# Fitting a nanobody to an autophagy-related protein

A surface that mixes hydrophobic side chains, charges and exposed backbone poses a chemical problem: a binder must cover the greasy parts while compensating polar groups for the water they lose. Here that surface belongs to an autophagy-related protein from Petrolisthes, and the binder is a nanobody.

Target sequence: MVRKRDKWTFLDEYTVEERTGQAQRMRRHHPGCVPVVIARASRSRVGNMKELRVNVPGNMTLGQLHITLKDRLCLRPTDALIFLVGSSNTIVPPSSSLAYLYLQHSHIDLFLYLTYCEENALG

Starting nanobody: DVQLVESGGGVVQPGGSLRLSCVASGYISSLYATGWYRQAPGKEREKVAHISSLGYTLYADSAKGRFTISRDESKNTVYLQMNSLRPEDTAAYYCRADRDSPSSEYWGQGTLVTVSS

Here is the predicted structure of the unmutated complex.
Amino acid sequence: MVRKRDKWTFLDEYTVEERTGQAQRMRRHHPGCVPVVIARASRSRVGNMKELRVNVPGNMTLGQLHITLKDRLCLRPTDALIFLVGSSNTIVPPSSSLAYLYLQHSHIDLFLYLTYCEENALG
Amino acid sequence: DVQLVESGGGVVQPGGSLRLSCVASGYISSLYATGWYRQAPGKEREKVAHISSLGYTLYADSAKGRFTISRDESKNTVYLQMNSLRPEDTAAYYCRADRDSPSSEYWGQGTLVTVSS
């Protein structure tokens, strides 16, 4: 059973207005990118980083982001991650573009929230 | 609570225009964001446009350059101006509003747009 992330530090530290302003500044500074908050699922044994707030190219697919994140986390090529997208923790096809996911699943603060965990955590 | 009522749908020819309206009533001072969604027959509902309380907008690629979301605070109304309509824009269009605290979402009952020659 996959546990969703219980708490986002970013949501606790800033008001929705502050977060929305930050998202828009990121969008303005990097046209063609979307602002994303990425963090490890509470139960995941992979990764250990605090929340990452990053701009990601909108034409990047979730599968491509998966590869980039594994490299950053120093995971083996055989390790597999899954992403839980948005507040509903939706699992989506890896071919989905970040631009599409951002439009459909972004938070009202204009950030896309992505949780990752190891694939076997789905049980 | 908040009630949303859409209007402005109808039948138009390709290349035509429609302006959809979504009037909000009830306790609206806590609404943060509003958007328009559509659902064509046999398809999943998709977001078409969004406007935050700060005025920042998002559009689906299929809508960019043709649709404009706007807000009239004095009338508690959100609009979707749809220009250069195409048959693939045929759908039921729904207004959605979001509240941040407590987090909740509200939907209208929809308005039908048909684009046919």

All structures and effects on binding described here are computed, not measured in a laboratory. Each round applies script-chosen replacements to the best design so far, the incumbent. Numbering is sequential along each chain, and residues belong to the nanobody unless labelled as the target's.

## Round 1: R99G, D100R, S103E

In CDR3, D100 lies against target V16 and I108, while R99 and S103 lack steady partners. The variant is predicted to bind far worse. It has no reliable pose, so the loss cannot be traced to any one charge change.

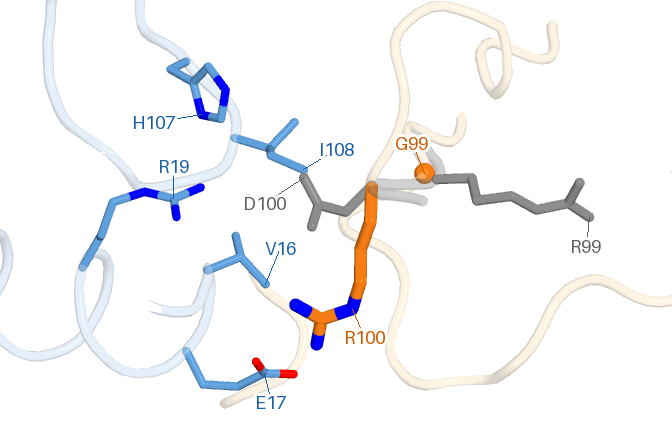
D100R and R99G on the incumbent's pose near target V16, E17 and I108, with old side chains gray, new ones orange and target residues blue. Dashes in these pictures mark polar contacts in a single prediction; the description keeps to bonds found in a majority of the models.

## Round 2: Y32F, L54F, Y59F

Y32 in CDR1 touches target V16; in CDR2, L54 meets target T20 and Y59 grazes target L103. The predicted effect is strongly negative, with no convincing placement. Lost hydroxyls or extra bulk at position 54 could be responsible.

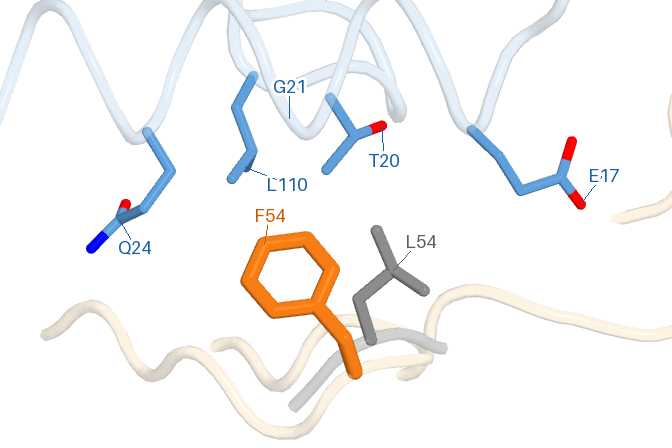
L54F on the incumbent's pose, near target E17, T20 and Q24.

## Round 3: Y56N

The ring of Y56 in CDR2 rests on target T20, Q24 and L110. With asparagine, the nanobody is predicted to bind far worse. No dependable pose emerges, probably because a short amide cannot replace the ring's broad packing surface.

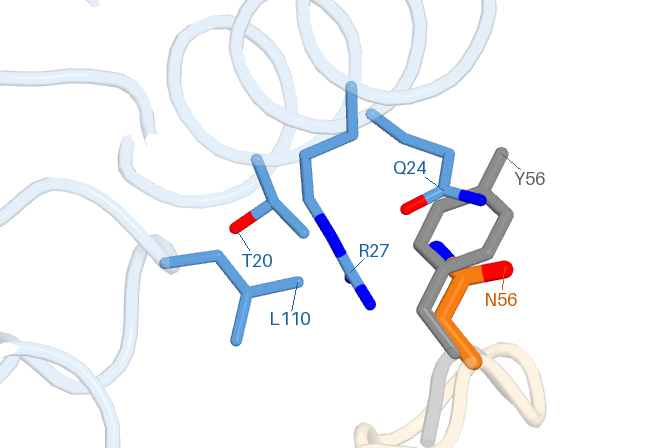
Y56N on the incumbent's pose, beside target T20, Q24, R27 and L110.

## Round 4: A33L, R99G, D100R

A33 in CDR1 touches target I108, D100 touches target V16 and I108, and R99 has no steady contact. This combination is predicted to bind better and becomes the incumbent.

R100 forms a salt bridge with target D12, lies against target L11 and hydrogen-bonds to its backbone. Its own backbone bonds to target H107, which G99 brushes. Elsewhere, Y37 and H50 gain hydrogen bonds to the backbones of target Q104 and H107, respectively, and S53 meets target V16, while T57 loses its bond to target R27.

Round 1 also contains R99G and D100R, so the difference lies in adding A33L, omitting S103E, or both. L33 only grazes target I108, which explains little.

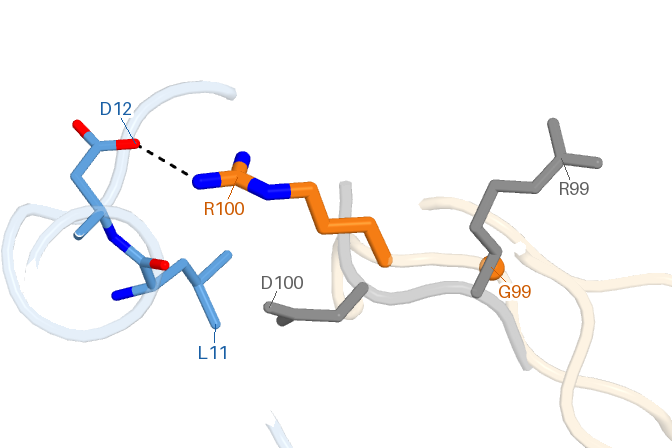
D100R and R99G near target L11 and D12, with the old binder laid onto the new pose.

## Round 5: P102V

P102 in CDR3 nestles against target W8 and Y113. Valine has a large negative predicted effect. It keeps those neighbours and adds target L11 and H107, but D98 loses its hold on target H107 and R100 its packing against target L11. Proline's rigidity probably organizes the surrounding loop.

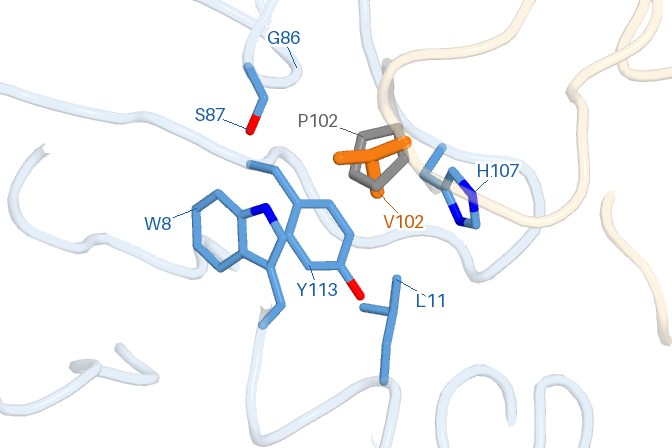
P102V among target W8, L11, H107 and Y113.

## Round 6: D98Y, S103V, E105S

In CDR3, D98 contacts and hydrogen-bonds to target H107 and I108, the latter through the target backbone. E105 bonds to target S87, and S103 skims target K4, R5, G86 and S87. The variant is predicted to bind far worse and cannot be placed confidently. Removing hydrogen-bonding carboxylates is a plausible cause, though no replacement is isolated.

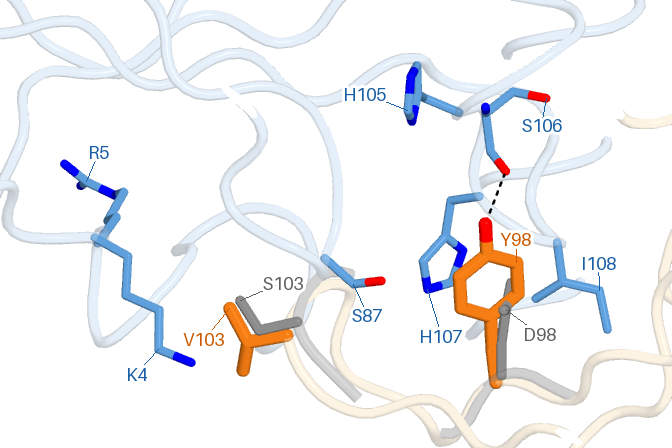
D98Y and S103V near target R5, S87, H107 and I108.

## Round 7: S101T, S103I

Both CDR3 serines make glancing contacts, S101 with target D6, L11 and H107, and S103 around target R5 and S87. The predicted effect is strongly negative. No reliable pose results; perhaps the loop accommodates β-branched side chains poorly here.

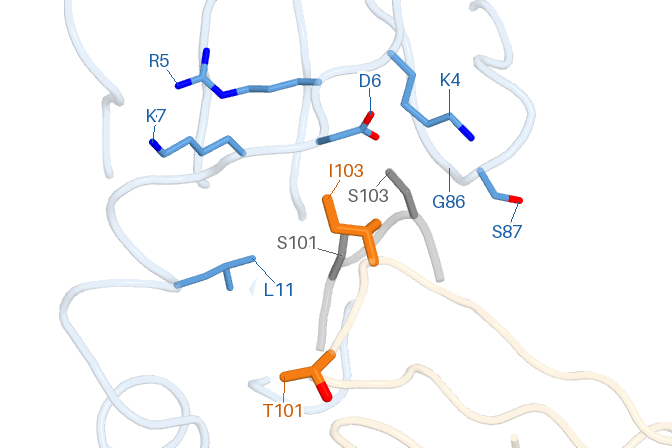
S101T and S103I on the incumbent's pose, near target R5, D6, L11 and S87.

## Round 8: L31V

L31 in CDR1 makes no lasting contact with the target. The valine variant is predicted to bind better and is carried forward. V31 also lacks a partner, so contacts do not explain the gain.

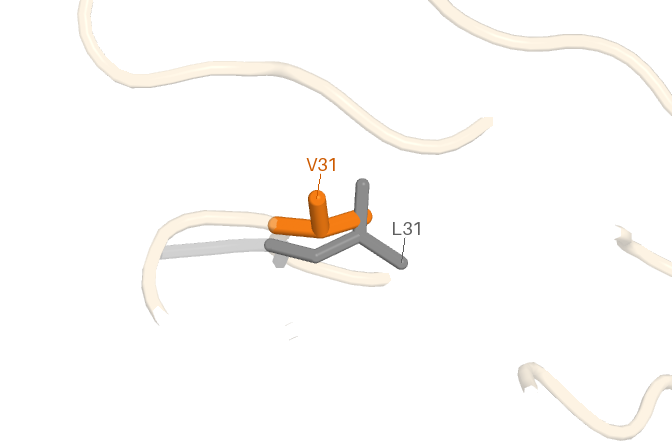
L31V, with no target residue close enough to draw.

## Round 9: S101L, E105Y

S101 brushes target D6, L11 and H107, while E105 hydrogen-bonds to target S87. The result is predicted to bind far worse. Neither new side chain finds a steady partner, and the pose shifts. Y32 gains hydrogen bonds to target T20 and the backbone of target V16, but Y37 and K47 lose contacts with target Q104. The larger, greasier residues may unseat CDR3.

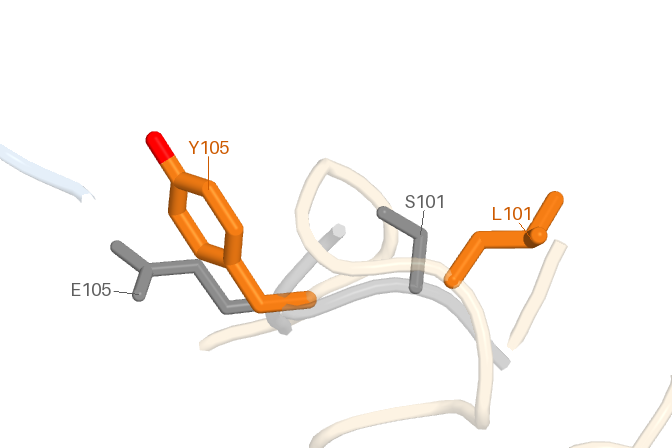
S101L and E105Y, with the old binder laid onto the new pose and no target residue close enough to draw.

## Round 10: I28T, T34S

In CDR1, I28 has no steady partner and T34 rests against target I108. The predicted effect is positive, and both replacements join the incumbent. T28 remains unengaged, S34 only grazes target I108, and framework K47 loses its contacts with target L103 and S106. These changes leave the improvement unexplained, and neither replacement can take sole credit.

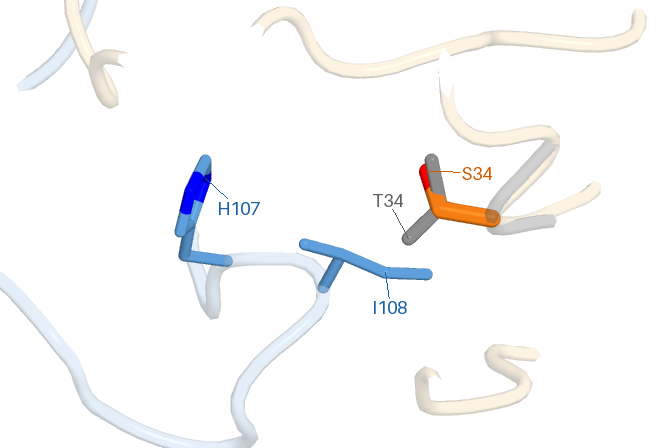
T34S beside target H107 and I108.

## Round 11: S53D, L58G

In CDR2, S53 touches target V16, hydrogen-bonds to target T20 and pairs backbone to backbone with target I108. L58 covers target Y102 and L110. This variant is predicted to bind far worse. It adopts a different pose, with both positions disengaged. Burying a charge, removing leucine's hydrophobic surface, or both could account for this.

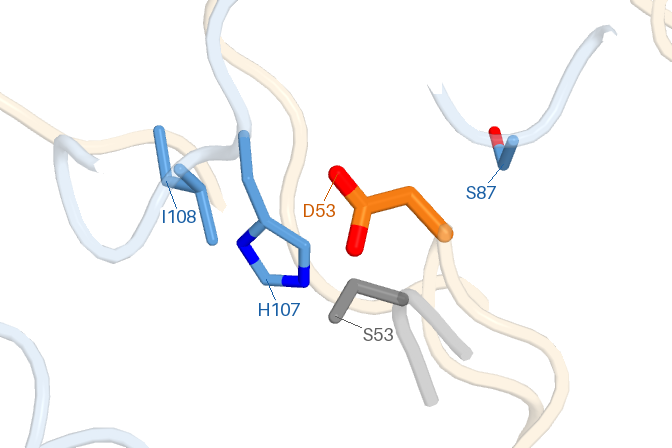
S53D near target S87, H107 and I108, with the old binder laid onto the new pose.

## Round 12: S104H

S104 in CDR3 has no consistent target contact. Predicted binding is essentially unchanged, and the incumbent stays. Histidine merely brushes target S87, suggesting room for bulk but little to gain.

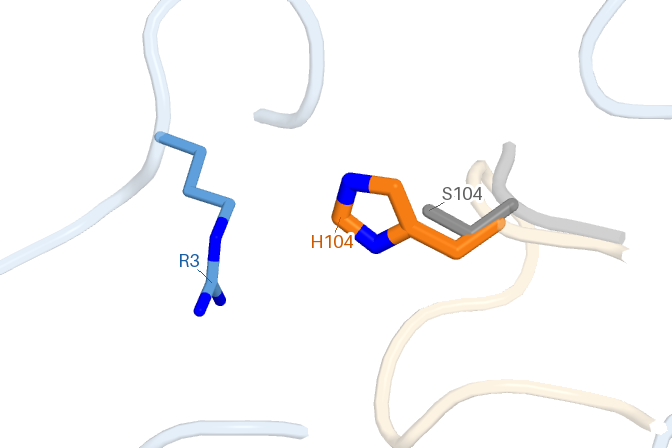
S104H with target R3.

## Round 13: Y59M, D98Q, S101E

Y59 grazes target L103, and S101 grazes target L11 and H107. D98 lies against target H107 and I108, bonding to the latter's backbone. The predicted effect is negative.

M59 and E101 make only light contact. Q98 hydrogen-bonds to target H107 and the backbones of target S106 and I108, and K47 regains target L103 and S106. The added bonds leave the decline unexplained, a reminder that a busier interface need not be favored.

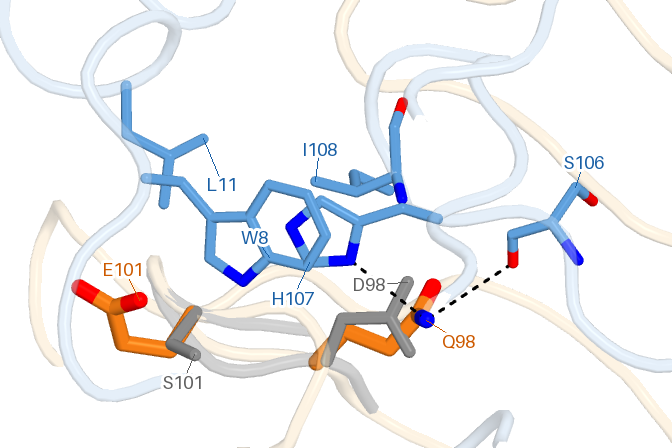
D98Q and S101E near target W8, L11, S106, H107 and I108.

## Round 14: L58W

L58 sits against target Y102 and L110. With tryptophan there, the nanobody is predicted to bind far worse. The pose shifts, W58 only skims target Y100 and Q104, and Y37 and K47 release target Q104. The indole is probably too large for leucine's place.

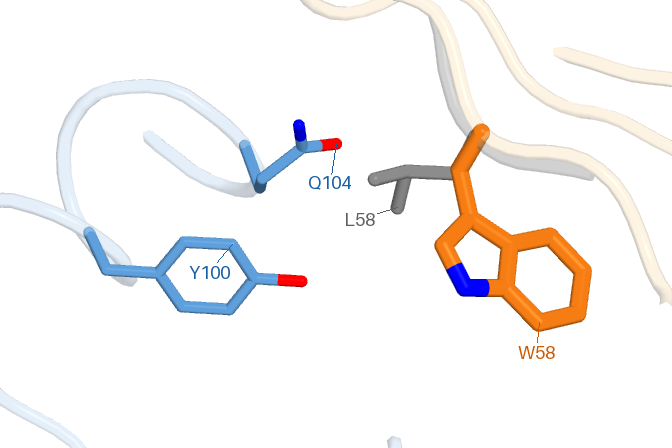
L58W near target Y100 and Q104, with the old binder laid onto the new pose.

## Round 15: Y32L, S52N, S53V

Y32 covers target V16 and I108, S52 in CDR2 touches target L110, and S53 bonds to target T20 and I108. The predicted effect is strongly negative, leaving no trustworthy pose. Valine lacks serine's hydroxyl, but the lost ring or crowding at position 52 may also matter.

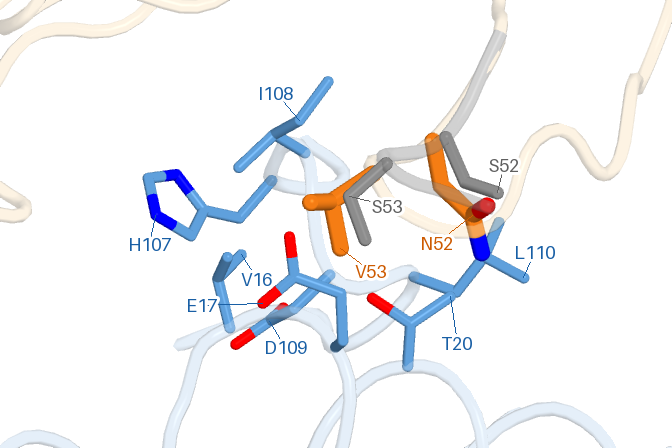
S53V and S52N on the incumbent's pose, near target V16, T20, I108 and L110.

## Round 16: S53V, L58T, P102Y

S53 engages target V16, T20 and I108; L58 meets target Y102 and L110; P102 meets target W8 and Y113. The variant is predicted to bind far worse and has no convincing placement. Each replacement alters an established contact, so any could contribute.

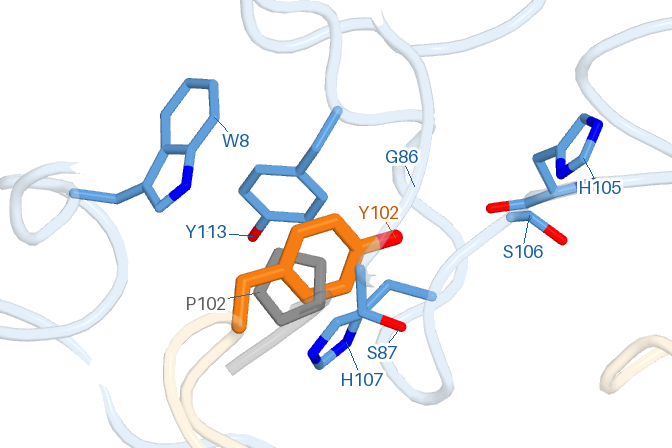
P102Y near target W8, H107 and Y113.

## What the target wants

The best design comes from round 10 and carries I28T, L31V, A33L, T34S, R99G and D100R. It is predicted to bind far better than the start, with a confidently modelled interface.

Final nanobody: DVQLVESGGGVVQPGGSLRLSCVASGYTSSVYLSGWYRQAPGKEREKVAHISSLGYTLYADSAKGRFTISRDESKNTVYLQMNSLRPEDTAAYYCRADGRSPSSEYWGQGTLVTVSS

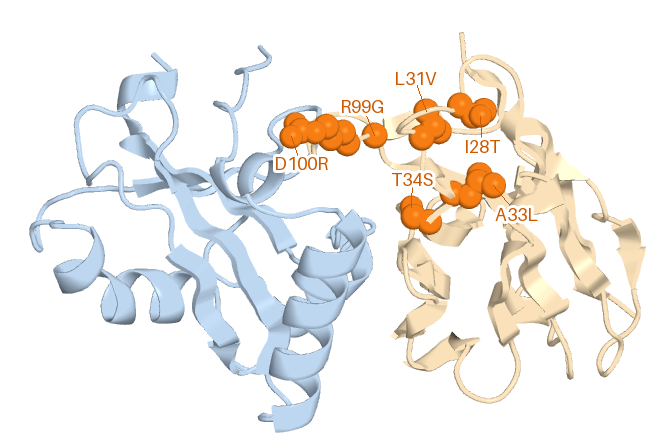
The final complex, with the target pale blue, the binder pale orange and side chains that differ from the start as orange spheres.

In CDR2, the predictions favor an aromatic Y56 against target Q24 and L110, and a medium-sized hydrophobic L58 against target Y102 and L110. In CDR3, they favor a rigid P102 beside target W8 and Y113. Single replacements support each of these preferences.

Combined replacements suggest a small hydroxyl-bearing S53 near target T20, an aromatic Y32 over target V16 and I108, a long cationic R100 reaching target D12, and carboxylates at D98 and E105 for target H107, I108 and S87. Y37 and H50 add hydrogen bonds to the target's backbone, while V31 helps without steady contact.

The predictions disfavor shrinking Y56 to asparagine, enlarging L58 to tryptophan and giving up P102. Less certainly, they argue against charge or branching at position 53 and bulkier side chains at positions 101 and 103.